# Shaping an antibody Fv against N-formylglutamate amidohydrolase

An arginine stands out from a helix on our target, with a glutamate about one turn away on either side and aromatic residues nearby. The protein is N-formylglutamate amidohydrolase from Cytophagales, possibly just one domain of it, and our binder is an antibody Fv. Nothing here is measured: we infer every binding outcome from computed structures.

The target: MFAGADTILMSHRGWDPGALNLAKYLARQLEAPLFIQKASRLLIEMNRSLYNKELFSEFTTNIEQRLKDHLLEKYYYPYRTEVEQKIAEYINQGSPVLHLSVHTFTPVLNGIIRTVDIGLLYDDARLAEKRFCEEWKLRLNAELTESVIMLNCPYNGADDGFTTYLRTKFQENDYLGIELEINQKHNDTPEMKQIKEALVYSLSPFIYR

The starting Fv: VH: QVQLQESGPGLVAPSQSLSITCTVSGFSLTSYHVNWVRQPPGKGLEWLGMITSGGSTFYNSALKSRLSISKDNSKSQVFLKMNSLHTDDTARYYCARLDWGYFDYWGQGTTLTVSS VL: DIVLTQSPASLSASVGETVTITCRASGNIHSALAWYQQKQGKSPQLLVYYNKVLADGVPSRFSGSGSGTQYSLKINSLQPDDFGSYYCQHYFRGIVTFGGGTKLEIK

Numbering runs sequentially along each chain. Binder residues carry VH or VL, and unlabelled residues belong to the target.

Our arginine is R139. At the start, VH W100 lies against it and against F132, E135, W136 and F206. VH H33 rests on Y208, while VL loops cover E143 and the stretch from Y201 to P205. Each round edits the best design so far, which we call the reference.

## Round 1: VH W100F/VL H30K

With VH W100F/VL H30K, the modelled interface deteriorates sharply. The CDR-H3 tryptophan fills an aromatic patch in the reference, and the CDR-L1 histidine leans on Y201. The variant has no reliable pose. A smaller ring may underfill the patch, but we cannot separate that from the lysine's effect.

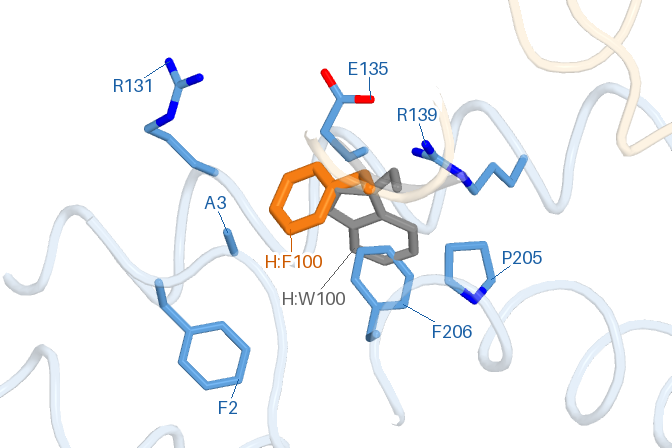
VH W100F near the target's E135, R139 and F206, with the old side chain gray, the new one orange and target residues blue. Each close-up shows one of several predicted models, with close polar atoms joined by dashes; only those that persist from model to model count as bonds in the text.

## Round 2: VH G101R

VH G101R makes the modelled interface deteriorate severely. This CDR-H3 glycine only grazes P205, yet with arginine the Fv finds no convincing placement. Perhaps there is no room, or the loop needs glycine's backbone freedom.

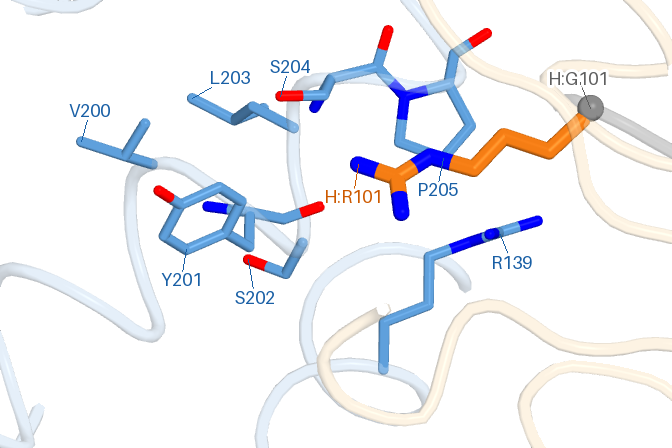
VH G101R, laid onto the earlier pose, near the target's R139, S202 and P205.

## Round 3: VH S31V/G54S

Given VH S31V/G54S, the modelled interface improves. In CDR-H1, valine brushes M1 and A3 just as serine does. In CDR-H2, the new serine turns a faint contact with D6 into a hydrogen bond, as suits a hydroxyl facing a carboxylate. VL K52 also reaches A142 and VL Y91 reaches Y208, while VL R93 loses its salt bridge to E31. The new bond is a plausible contributor, though the edits come together. Both enter the reference.

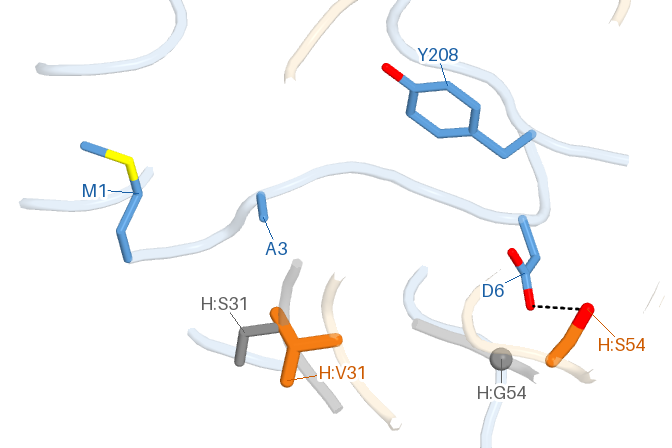
VH S31V/G54S beside the target's M1, A3 and D6.

## Round 4: VL Y50F

After VL Y50F, the modelled interface holds level. The CDR-L2 tyrosine sits against R139 and S202 and hydrogen bonds to the S202 backbone. Phenylalanine gives up that bond but keeps both neighbours and adds E143 and Y201, so the hydroxyl seems dispensable. The reference retains tyrosine.

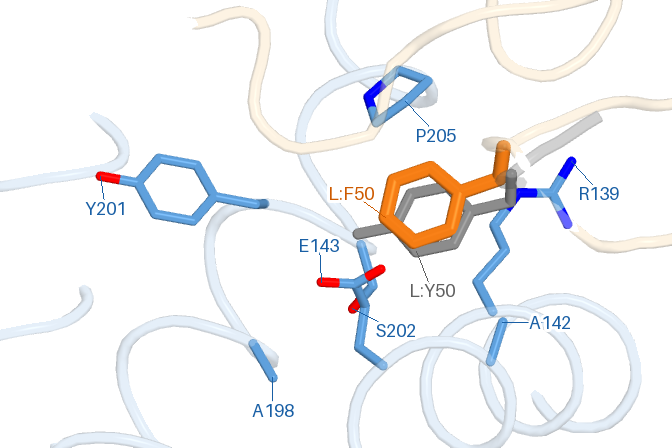
VL Y50F among the target's R139, E143, Y201 and S202.

## Round 5: VH H33F/S54R

The pair VH H33F/S54R sends the modelled interface into steep deterioration. It replaces the histidine on Y208 and the serine bonded to D6, and no dependable pose remains. Arginine could in principle pair with aspartate, but may be too long here. Either edit could be responsible.

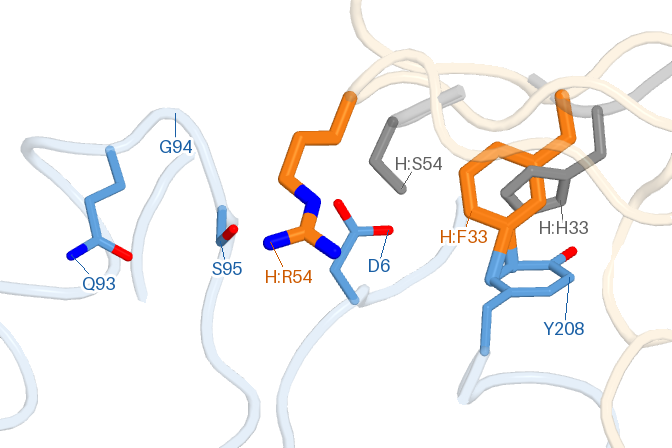
VH H33F/S54R near the target's D6, G94 and Y208.

## Round 6: VL H30I/S31A

VL H30I/S31A leaves the modelled interface essentially unchanged. Isoleucine keeps the histidine's contact with Y201 but loses E197. Alanine cannot make the serine's hydrogen bond to E143 and instead meets Y201 and P205. Nonpolar contact apparently offsets polar contact in this part of CDR-L1. We keep the reference.

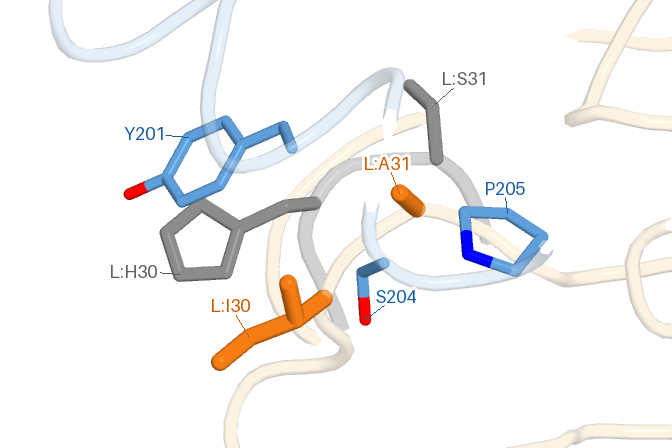
VL H30I/S31A, with the old binder laid onto the new pose, near the target's Y201, S204 and P205.

## Round 7: VL I29T/F92L

For VL I29T/F92L, the modelled interface probably deteriorates. Threonine loses the isoleucine's slight touch on Y201. In CDR-L3, phenylalanine lies against Y201 and S204, whereas leucine merely skims S204. Thinner coverage may outweigh a new bond from VH S54 to Y208, and neither edit stays.

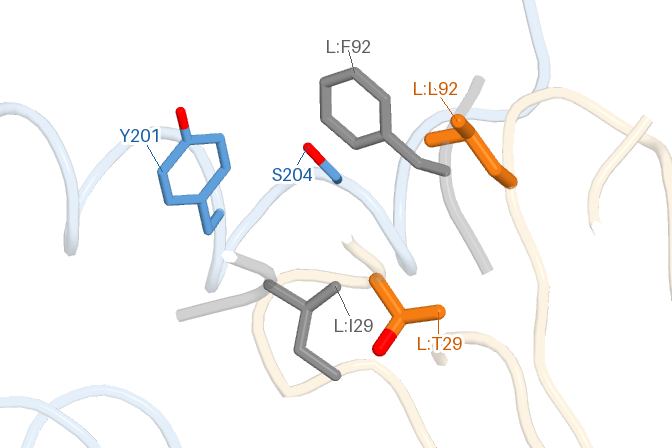
VL I29T/F92L facing the target's Y201 and S204.

## Round 8: VH V31F/VL N28I

When we make VH V31F/VL N28I, the modelled interface deteriorates. Phenylalanine rests more fully on M1 than valine does, and isoleucine, like asparagine, hardly reaches Y201. Elsewhere, VL S31 stops packing against E143 and VL K52 leaves A142. The contacts at the edited positions do not explain the decline.

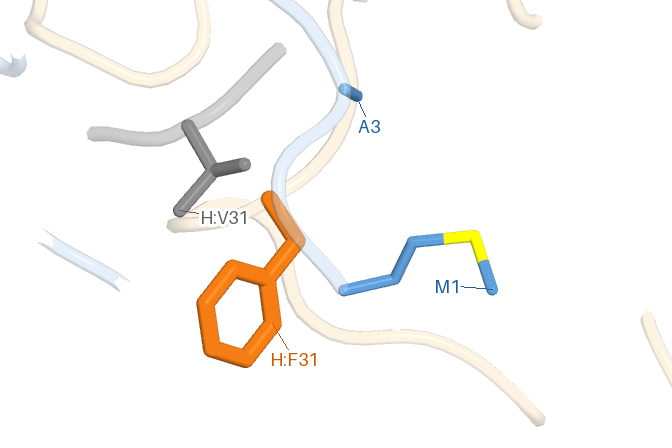
VH V31F beside the target's M1 and A3.

## Round 9: VL Y50M

The modelled interface deteriorates with VL Y50M. Methionine keeps R139 but loses both the packing and the hydrogen bond at S202, and VL S31 lets go of E143. Since phenylalanine is tolerated, we infer that this position wants a flat aromatic ring, which a flexible chain imitates poorly.

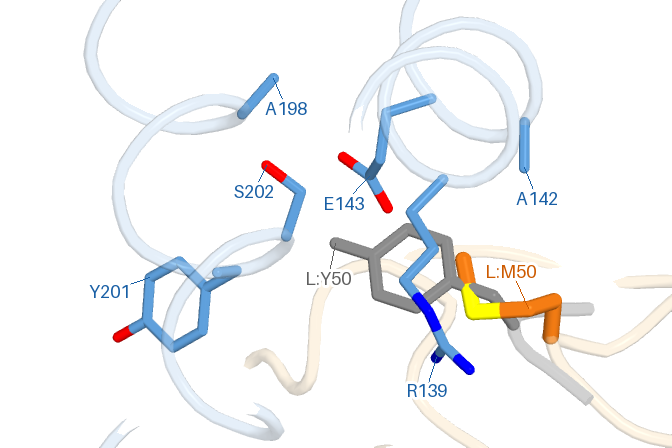
VL Y50M among the target's R139, E143 and S202.

## Round 10: VL K52L/R93Y

Under VL K52L/R93Y, the modelled interface deteriorates drastically. In the reference, the lysine touches A142 and the arginine bonds to the Q29 backbone. The variant has no trustworthy pose. Both edits remove positive charge near acidic target residues, which may matter, but neither is tested alone.

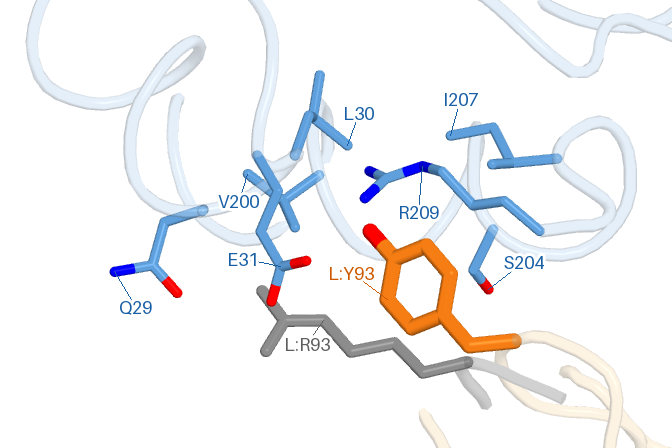
VL R93Y near the target's Q29, E31 and R209.

## Round 11: VH Y102R

VH Y102R improves the modelled interface. This CDR-H3 position trades tyrosine's packing on R139 for a salt bridge with E135. VH H33 also gains a hydrogen bond to Y208, while VH W100 loses its hold on R139. As a lone edit, arginine earns the credit, probably through charge pairing with the glutamate. It joins the reference.

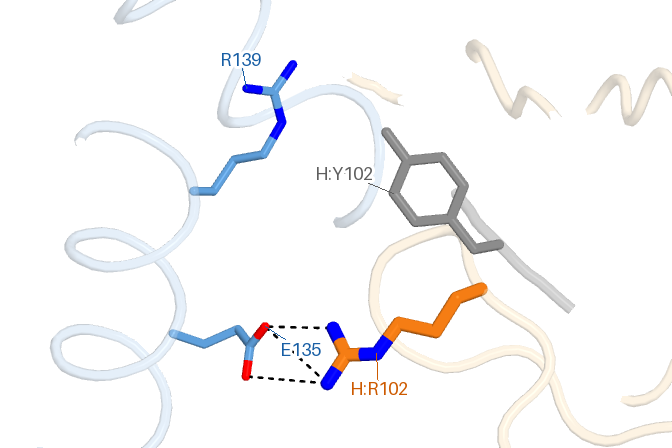
VH Y102R beside the target's E135 and R139.

## Round 12: VH W100P/VL I29A

With VH W100P/VL I29A comes a large deterioration of the modelled interface. The tryptophan spans F132, E135, W136, P205 and F206, whereas the isoleucine scarcely meets R139. No credible pose survives. We suspect the loss of the large ring, as in round 1, although again a second edit is present.

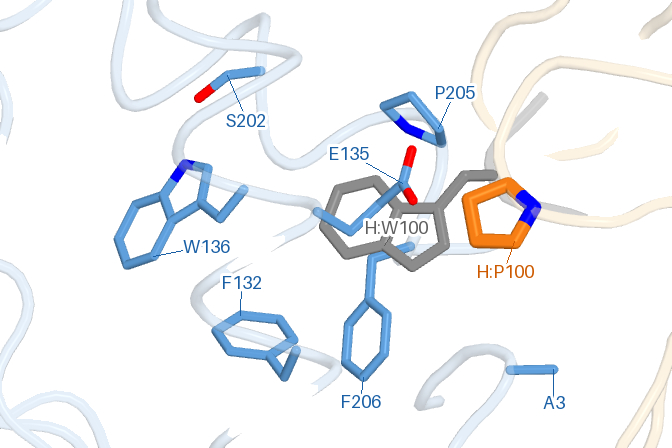
VH W100P, laid onto the earlier pose, near the target's F132, W136 and F206.

## Round 13: VH Y32P/G101Y

On making VH Y32P/G101Y, we see the modelled interface deteriorate heavily. The ring covering M1 and A3 goes, the glycine beside P205 becomes bulky, and the pose is left uncertain. Crowding at VH 101 would fit round 2, but proline could also distort CDR-H1.

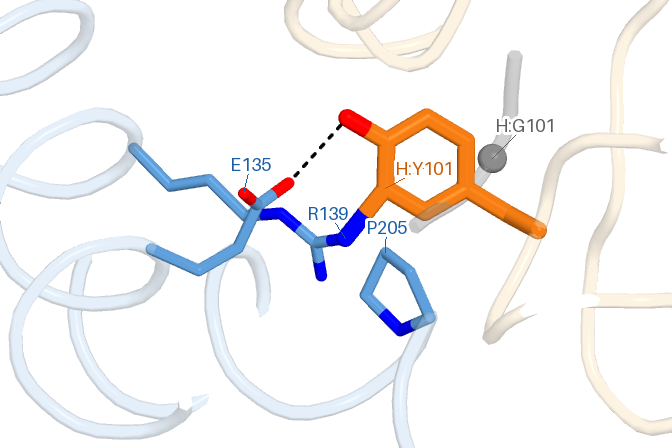
VH G101Y near the target's E135, R139 and P205.

## Round 14: VL V53I/Y91F

The modelled interface improves with VL V53I/Y91F. Isoleucine extends valine's contact with L138 to R139 and A142. Phenylalanine keeps the tyrosine's place on P205 and adds Y208. VH W100 regains R139 and bonds to the S202 backbone, though VL H30 loses its bonds to R139 and E143. These modest changes seem to give a snugger nonpolar fit, and both go into the reference with the credit shared.

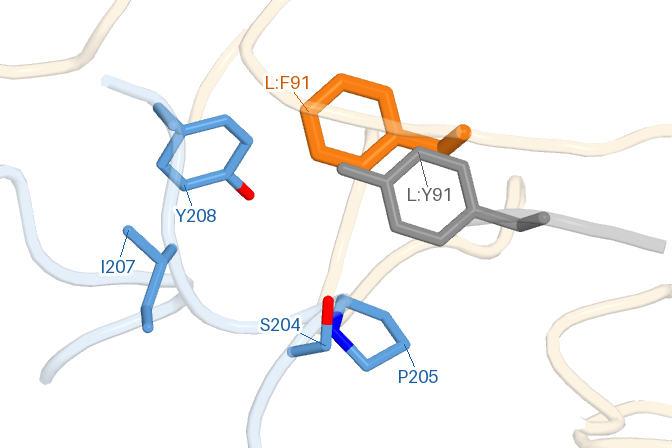
VL Y91F beside the target's P205 and Y208.

## Round 15: VL R93N/G94W

VL R93N/G94W causes the modelled interface to deteriorate greatly. Arginine pairs with E31 and lies against R209, while asparagine only grazes S204. Tryptophan touches Y208, but the glycine's backbone hydrogen bond to that residue disappears. The pose shifts and VH W100 leaves W136, suggesting that these CDR-L3 residues help position the whole Fv.

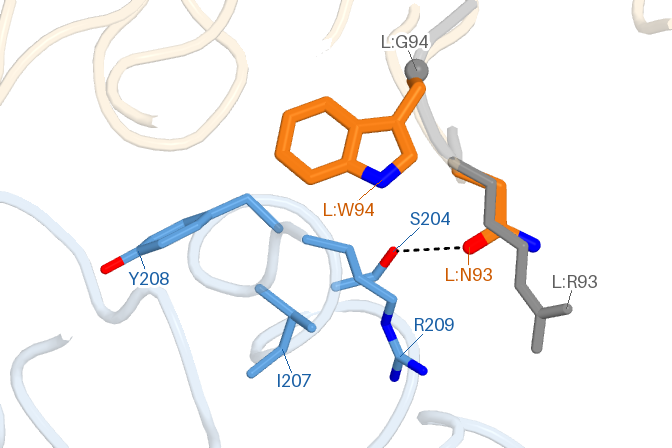
VL R93N/G94W, with the old binder laid onto the new pose, near the target's S204, Y208 and R209.

## Round 16: VH H33W/VL Y50V

Following VH H33W/VL Y50V, the modelled interface deteriorates. Tryptophan adds G4 and I207 to the histidine's contact with Y208. Valine, however, keeps only R139, giving up E143, Y201 and S202. That echoes methionine in round 9 and points to the missing ring, without clearing the tryptophan.

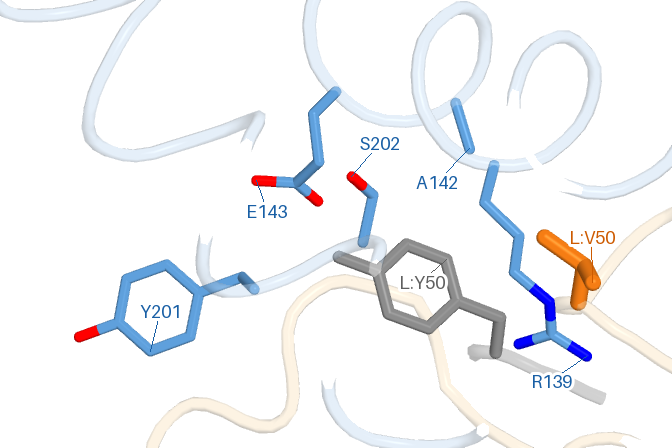
VL Y50V among the target's R139, E143, Y201 and S202.

## The resulting Fv

The best design comes from round 14 and carries VH S31V/G54S/Y102R with VL V53I/Y91F. Its modelled interface improves greatly on the start, and its pose is predicted with confidence.

Its sequence: VH: QVQLQESGPGLVAPSQSLSITCTVSGFSLTVYHVNWVRQPPGKGLEWLGMITSSGSTFYNSALKSRLSISKDNSKSQVFLKMNSLHTDDTARYYCARLDWGRFDYWGQGTTLTVSS VL: DIVLTQSPASLSASVGETVTITCRASGNIHSALAWYQQKQGKSPQLLVYYNKILADGVPSRFSGSGSGTQYSLKINSLQPDDFGSYYCQHFFRGIVTFGGGTKLEIK

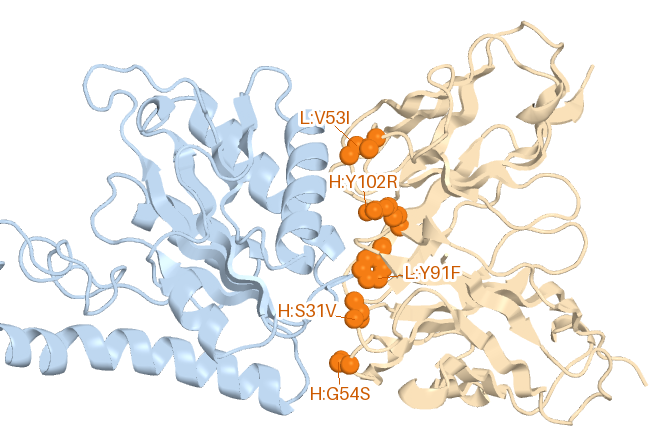
The final complex, with the target pale blue, the binder pale orange and side chains that differ from the start as orange spheres.

## What this target wants

At the centre, the predictions favor tryptophan at VH 100, against F132, W136 and F206, followed by glycine at VH 101. They favor arginine at VH 102 for E135, despite the like charge of R139 nearby, and an aromatic ring at VL 50, spanning R139 and S202.

Around that core, the support comes from paired edits. The favored design has valine at VH 31 against M1, serine at VH 54 for D6, isoleucine at VL 53 against L138 and A142, and phenylalanine at VL 91 against P205 and Y208. It keeps VH H33 on Y208, VL R93 paired with E31, and VL G94 bonded to the Y208 backbone. VL 30 and 31 appear more forgiving.

The predictions argue against shrinking VH W100, putting bulk at VH 101, removing the ring at VL 50, or rebuilding VL 93 and 94. They favor matching a nearby charge and adjusting the fit modestly while the central aromatic contacts stay in place.